Side-chain requirements of a minibinder against D-ribose pyranase

The target was D-ribose pyranase from Acidaminobacter, possibly represented here by a single domain. Its sequence was: MSRNPILNAELNAALSKVGAGDRVALIAARFPAPEGVEVIDLALCDGVPSFKTAFELLVMQLDVDQVTRTEELEKQSPELQKLIEAQTEAVGAKLEALTYRQFKVLAKTARFAVRVGETEVQASVIIREREV

The site comprised helices and loops from the amino-terminal region and the middle of the chain, bordered by a loop near the carboxyl terminus. The starting design was an 81-residue minibinder: MSELEREYFARFRRILLKRYYRDLKEKGASEEHLEYVKELIEEGPYKSPEELREFIKGIEDEKMRKKYLAQLEMYERLISQ

Co-folded model of the target and the binder:
Amino acid sequence: MSRNPILNAELNAALSKVGAGDRVALIAARFPAPEGVEVIDLALCDGVPSFKTAFELLVMQLDVDQVTRTEELEKQSPELQKLIEAQTEAVGAKLEALTYRQFKVLAKTARFAVRVGETEVQASVIIREREV
Amino acid sequence: MSELEREYFARFRRILLKRYYRDLKEKGASEEHLEYVKELIEEGPYKSPEELREFIKGIEDEKMRKKYLAQLEMYERLISQ
Repeated sequence: MSRNPILNAELNAALSKVGAGDRVALIAARFPAPEGVEVIDLALCDGVPSFKTAFELLVMQLDVDQVTRTEELEKQSPELQKLIEAQTEAVGAKLEALTYRQFKVLAKTARFAVRVGETEVQASVIIREREV
Repeated sequence: MSELEREYFARFRRILLKRYYRDLKEKGASEEHLEYVKELIEEGPYKSPEELREFIKGIEDEKMRKKYLAQLEMYERLISQ
């Protein structure tokens, strides 16, 4: 019954290769896949896996110092904005915002992207592993 | 705990303690205190959620204590659903 540690072998392998300063994108189901970036597609159906669960798993397994969200998120989903703020603060990371266009550009620099079942496009973040 | 769960918790624990070490350093903690936490990161007790909770409850700074309890609670929610 309980949600276990990350069981997905592809995701575990990708996480083990994250180095200092690397970025990982966590993207909603309808977010356009960043060109040239490996996508680990976990999306099963609407809401599964949830953005919340995926974000929590990632920030517990990476030493995150920065989380980037879209500026549009607050207007599009105030509840997701609050969730991202709370989880980012809980792990002591800095929260930044970029426009959706700028966010897409930054996402191309990710080591890999994790795609989840969240349908709100603005429910996407870019997470950075601490450099030092 | 299964072997996979042990590895997952160990990584979480290491990251949490590294964050605590950095918070302490920023606040000017003594070299002795910093070295103690550094030893915990490398090798030491508090290797279960229950034990780590006891360590966190002993943190004197209220803001730090609340911060790390929140991280542990997040972990516990995920593994106990």

All structures and outcomes described here were computed, and none was measured.

Initially, the binder's first helix lay along target residues Val59 to Asp63, while its fourth helix met target Glu56, Leu57 and Met60. Each mutant was made from the running best and compared with it.

Mutation of binder arginine 11 to phenylalanine gave a design that scored far below the start. From the first helix, the arginine had rested against target Gln61 and hydrogen-bonded to its backbone. A phenyl ring cannot donate that bond, which may explain why the mutant could not be placed reliably on the target.

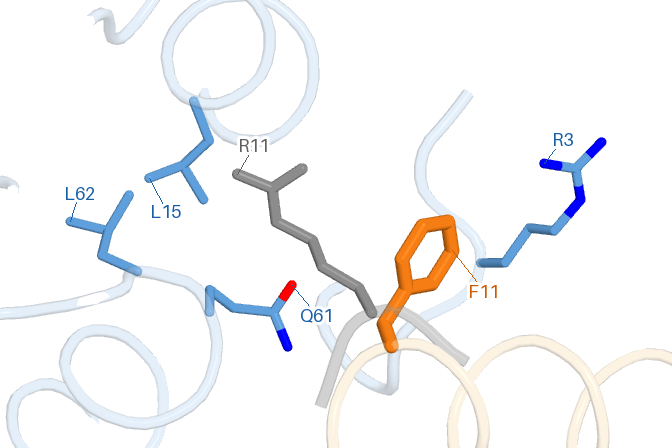
Arginine 11 to phenylalanine, with the old side chain in gray, the new in orange, and target Arg3, Leu15, Gln61 and Leu62 in blue. Only one of the repeated predictions is pictured each time, with dashes for its possible hydrogen bonds; the text goes by what most predictions agree on, which may be fewer bonds.

Changing binder serine 48 to threonine left predicted binding about the same. Neither side chain reached the target consistently from this loop. Binder Tyr8 lost its backbone hydrogen bond to target Gln61 at no evident cost, and the mutation was not kept.

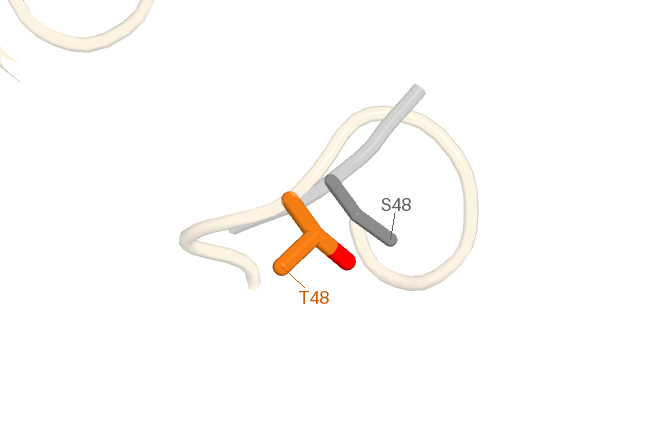
Serine 48 to threonine, with no target residue near enough to be drawn.

The mutant carrying glutamine 81 to arginine scored about level with the starting design. At the binder's terminus, glutamine had only grazed target Met1, whereas arginine formed a hydrogen bond to target Thr53 and a salt bridge with Glu56. It also approached the like-charged target Lys52, which may have offset these gains. Glutamine was retained.

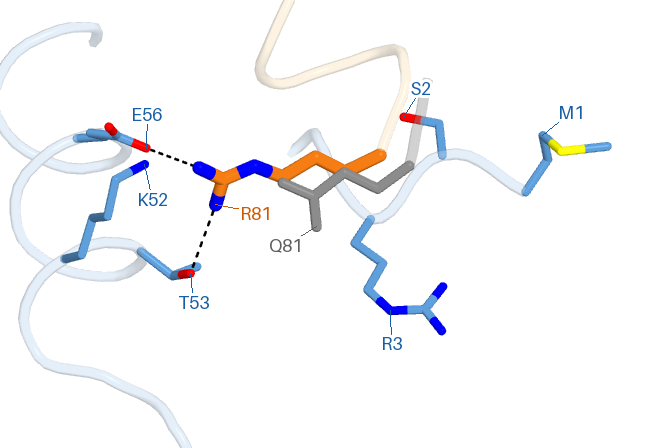
Glutamine 81 to arginine, shown with target residues including Met1, Lys52, Thr53 and Glu56.

With tyrosine 8 to leucine and isoleucine 15 to valine together in the first helix, predicted binding was much stronger. Leu8 kept the contacts with target Ile6 and Gln61 but not Pro5, and Val15 kept target Leu62 and Asp63 but not Gln61. Binder Leu4 now met target Ala9 and Asn12, and binder Glu7 hydrogen-bonded to that asparagine, although binder Arg19 lost its salt bridge to target Asp63. Smaller side chains may have let the helix settle more closely, but neither mutation could be credited alone. This mutant became the running best.

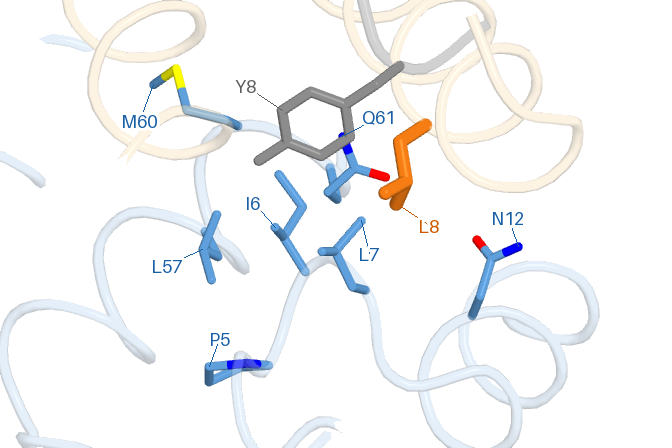
Tyrosine 8 to leucine, among target residues including Pro5, Ile6, Asn12 and Gln61.

Binder glutamate 7 to tyrosine scored far below the new running best. The hydrogen bond to target Asn12 gave way to glancing contact with Asn12 and Ser16, and binder Arg11 lost its own hold on target Asn12 and Leu15. The bulky ring probably disturbed a polar network centered on the asparagine.

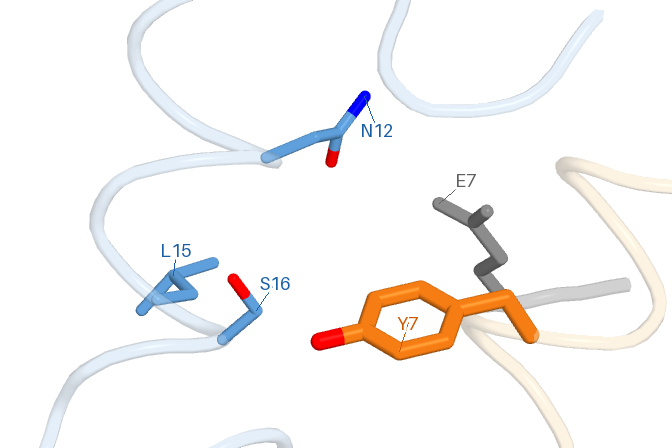
Glutamate 7 to tyrosine, beside target Asn12, Leu15 and Ser16.

Predicted binding was weaker after mutation of binder leucine 8 to phenylalanine. The ring added contacts with target Pro5 and Leu57, but binder Leu4 and Glu7 both lost target Asn12. Those contacts had also been absent with tyrosine at position 8, suggesting that an aromatic residue here kept the beginning of the helix from seating.

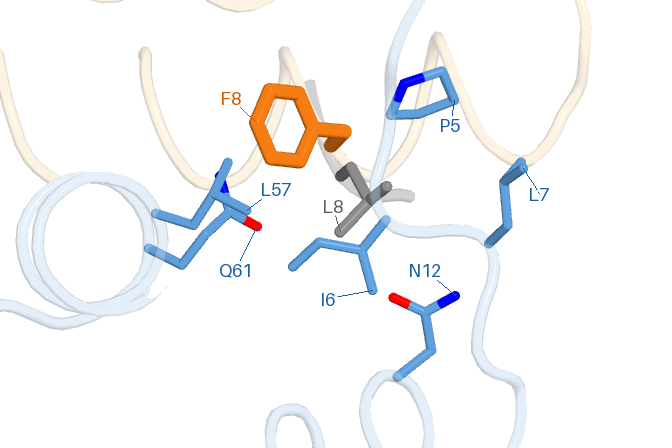
Leucine 8 to phenylalanine, with target Pro5, Ile6, Leu7, Asn12, Leu57 and Gln61.

Glutamate 5 to alanine, early in the binder's first helix, scored below the running best. Glutamate had lain against target Leu7, while alanine merely brushed target Ser2 and Pro5. Binder Arg19 regained its salt bridge, but binder Glu7 and Arg11 lost hydrogen bonds to target Asn12, so the longer side chain may have helped position the helix.

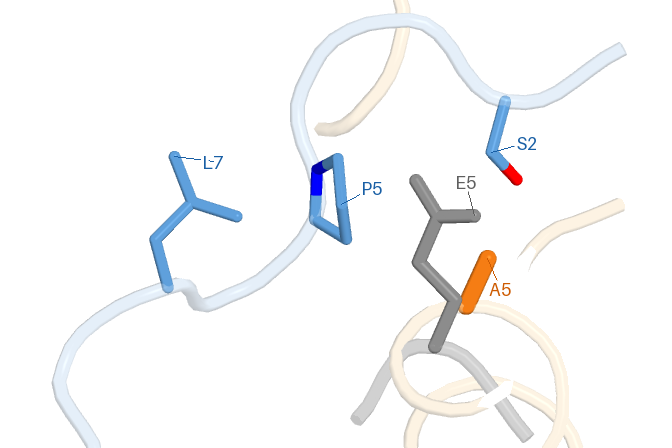
Glutamate 5 to alanine, near target Ser2, Pro5 and Leu7.

Changing binder arginine 11 to tyrosine made predicted binding much weaker. In the running best, arginine hydrogen-bonded to target Asn12, Ser16 and Gln61 and lay against Leu15. No dependable binding arrangement emerged with tyrosine, presumably because one hydroxyl on a rigid ring could not replace the several donors of a guanidinium group.

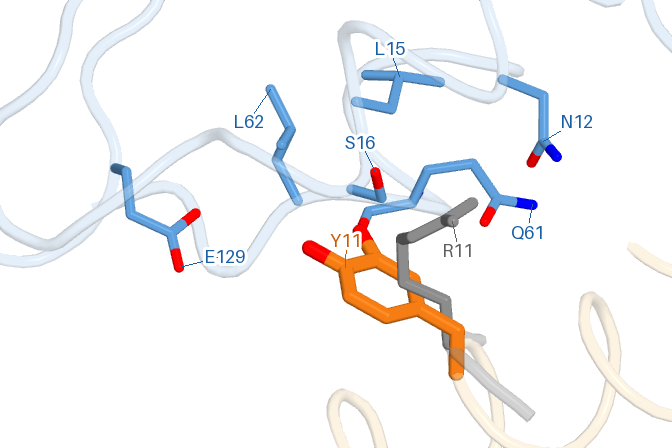
Arginine 11 to tyrosine, with target residues including Asn12, Leu15, Ser16 and Gln61.

In the binder's fourth helix, methionine 74 to phenylalanine scored far below the running best. The flexible methionine had fitted against target Glu56, Met60 and Gln87. The mutant's position on the target was uncertain, so crowding by the rigid ring remained only a plausible explanation.

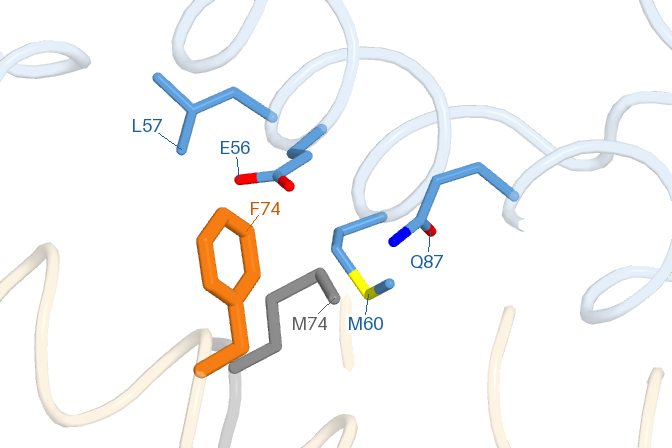
Methionine 74 to phenylalanine, facing target Glu56, Leu57, Met60 and Gln87.

At the same position, methionine 74 to threonine scored above the running best and was carried forward. Threonine retained only the contact with target Glu56, and binder Leu8 lost target Ile6. These losses did not explain the gain, although both mutations at position 74 were consistent with limited room there.

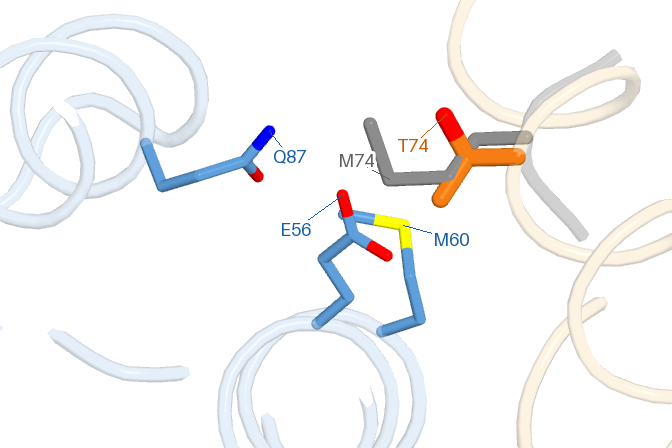
Methionine 74 to threonine, facing target Glu56, Met60 and Gln87.

One helical turn further on, leucine 78 to isoleucine gave weaker predicted binding. Isoleucine preserved contact with target Glu56 and Leu57 but lost Thr53 and a backbone hydrogen bond to target Asn4. Since the two residues are isomers, branching nearer the backbone probably fitted this surface less well.

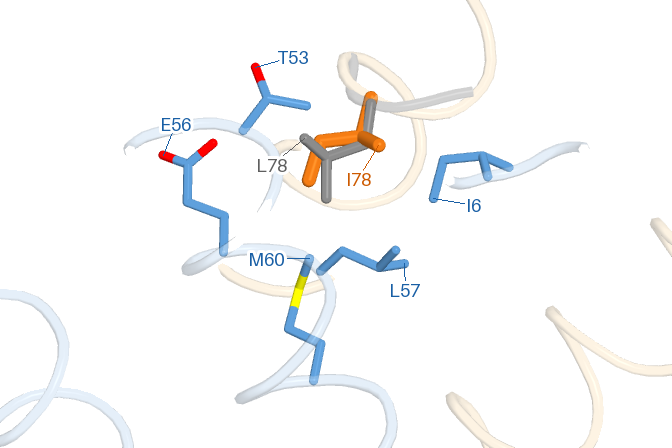
Leucine 78 to isoleucine, with target Ile6, Thr53, Glu56, Leu57 and Met60.

The binder mutant combining leucine 4 to serine with arginine 19 to glutamine scored far below the running best. Leu4 had covered target Leu7, Asn8 and Asn12, while Arg19 had hydrogen-bonded to the backbone of target Val59 and Leu62 and leaned on Val91. Both shorter replacements scarcely reached the target, and binder Glu7 lost its bond to target Asn12. The first helix thus lost two separate supports, whose individual contributions could not be distinguished.

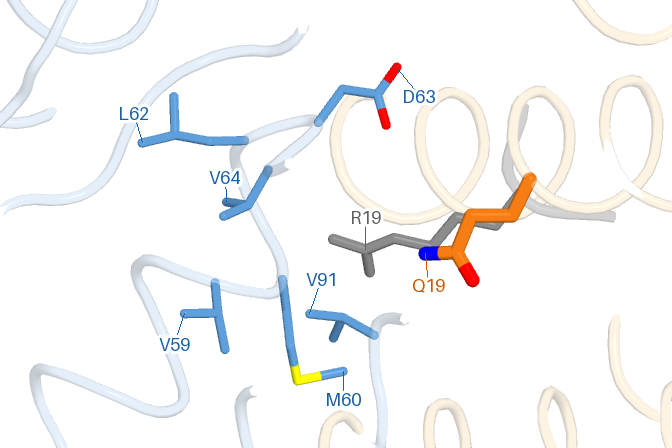
Arginine 19 to glutamine, near target residues including Val59, Leu62, Asp63 and Val91.

Mutation of tyrosine 75 to phenylalanine, in the fourth helix, gave stronger predicted binding and a new running best. Tyrosine had made marginal contact with target Gln61, and phenylalanine only skimmed target Met60 and Gln61. Nearby, binder Leu8 gained contact with Gln61, and binder Thr74 replaced binder Gln71 against target Met60. Removing the hydroxyl may therefore have helped indirectly, by letting neighbors settle.

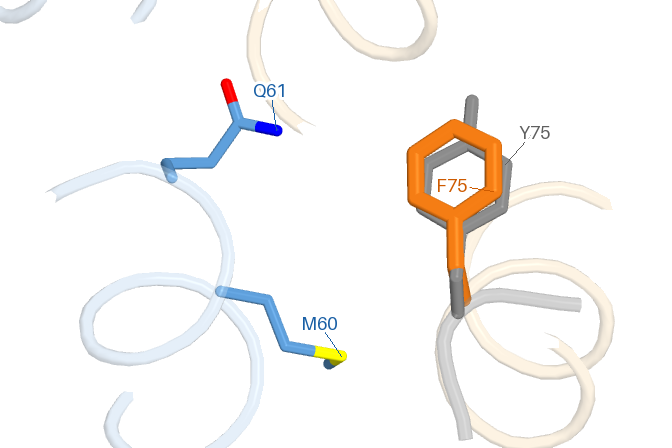
Tyrosine 75 to phenylalanine, beside target Met60 and Gln61.

Arginine 22 to lysine, in the binder's first helix, scored below this design. Both residues formed a salt bridge with target Asp63 and lay against the like-charged target Arg130, so their own contacts did not explain the difference. Arginine's broad, flat head may have suited both neighbors better, although binder Thr74 also lost contact with target Met60.

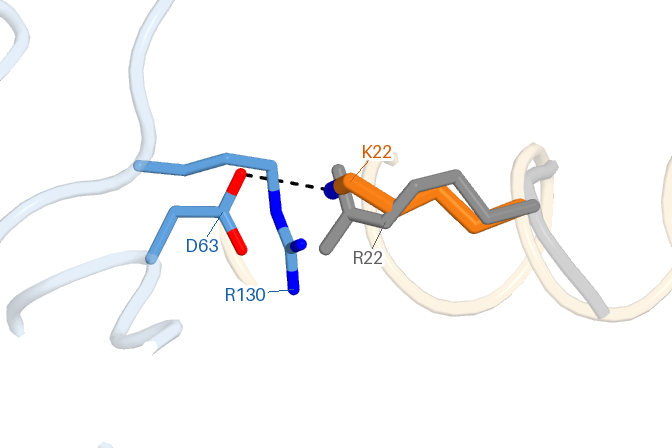
Arginine 22 to lysine, with target Asp63 and Arg130.

For binder arginine 11 to glutamate, predicted binding was much weaker. Arginine had donated hydrogen bonds to target Asn12, Ser16 and Gln61, and no convincing complex was obtained without it. Glutamate is shorter, oppositely charged and normally only an acceptor, which suggested that polarity alone was insufficient.

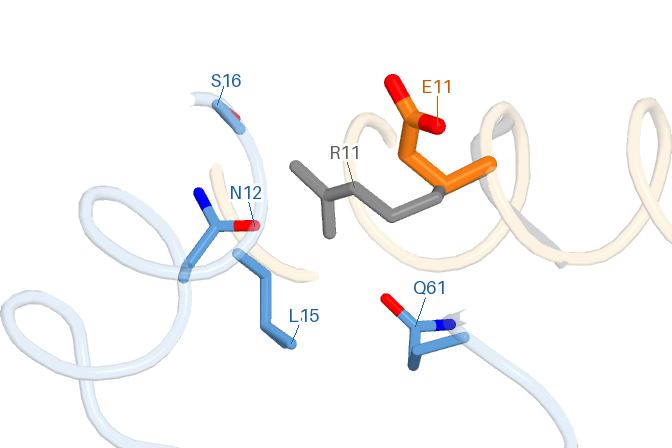
Arginine 11 to glutamate, overlaid on the earlier design's pose, with target Asn12, Leu15, Ser16 and Gln61.

Binder arginine 22 to alanine scored far below the running best. The salt bridge to target Asp63 disappeared, and little contact with target Arg130 remained. Gains at binder Val15 and Gln71 did not compensate. Given the milder loss with lysine, a long, positively charged side chain appeared important here.

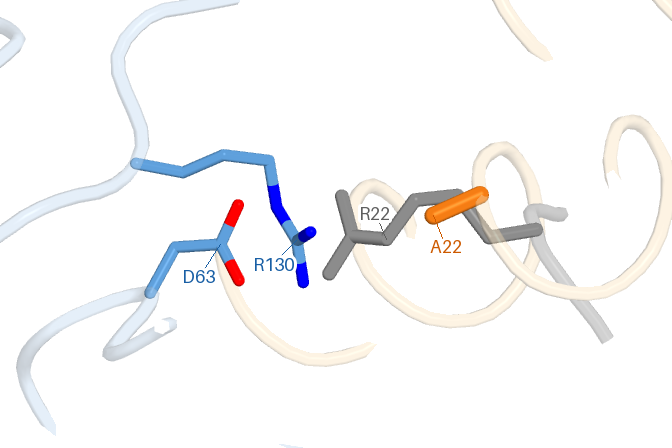
Arginine 22 to alanine, with target Asp63 and Arg130.

The best design overall combined tyrosine 8 to leucine, isoleucine 15 to valine, methionine 74 to threonine and tyrosine 75 to phenylalanine, and scored far above the start. Its sequence was: MSELERELFARFRRVLLKRYYRDLKEKGASEEHLEYVKELIEEGPYKSPEELREFIKGIEDEKMRKKYLAQLETFERLISQ

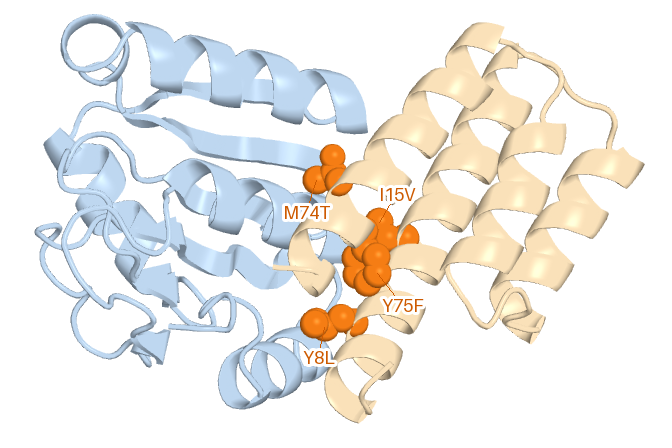
The whole final complex, with the target in pale blue, the binder in pale orange and side chains differing from the start as orange spheres.

Taken together, the predictions favored an interface carried mainly by the binder's first helix. They favored arginine at position 11 to donate hydrogen bonds to target Asn12, Ser16 and Gln61, glutamate at 7 to engage the same asparagine, and arginine at 22 to pair with target Asp63. Binder Leu4 and Arg19 were best retained, though tested only together, and Glu5 was preferred to alanine. Among these residues, the aliphatic pair Leu8 and Val15 suited the modelled surface. On the fourth helix, the predictions favored a small threonine at 74, phenylalanine at 75 and leucine at 78, around target Glu56, Leu57 and Met60. They disfavored aromatic rings at binder positions 7, 8, 11 and 74, charge reversal at 11 and shortening at 22.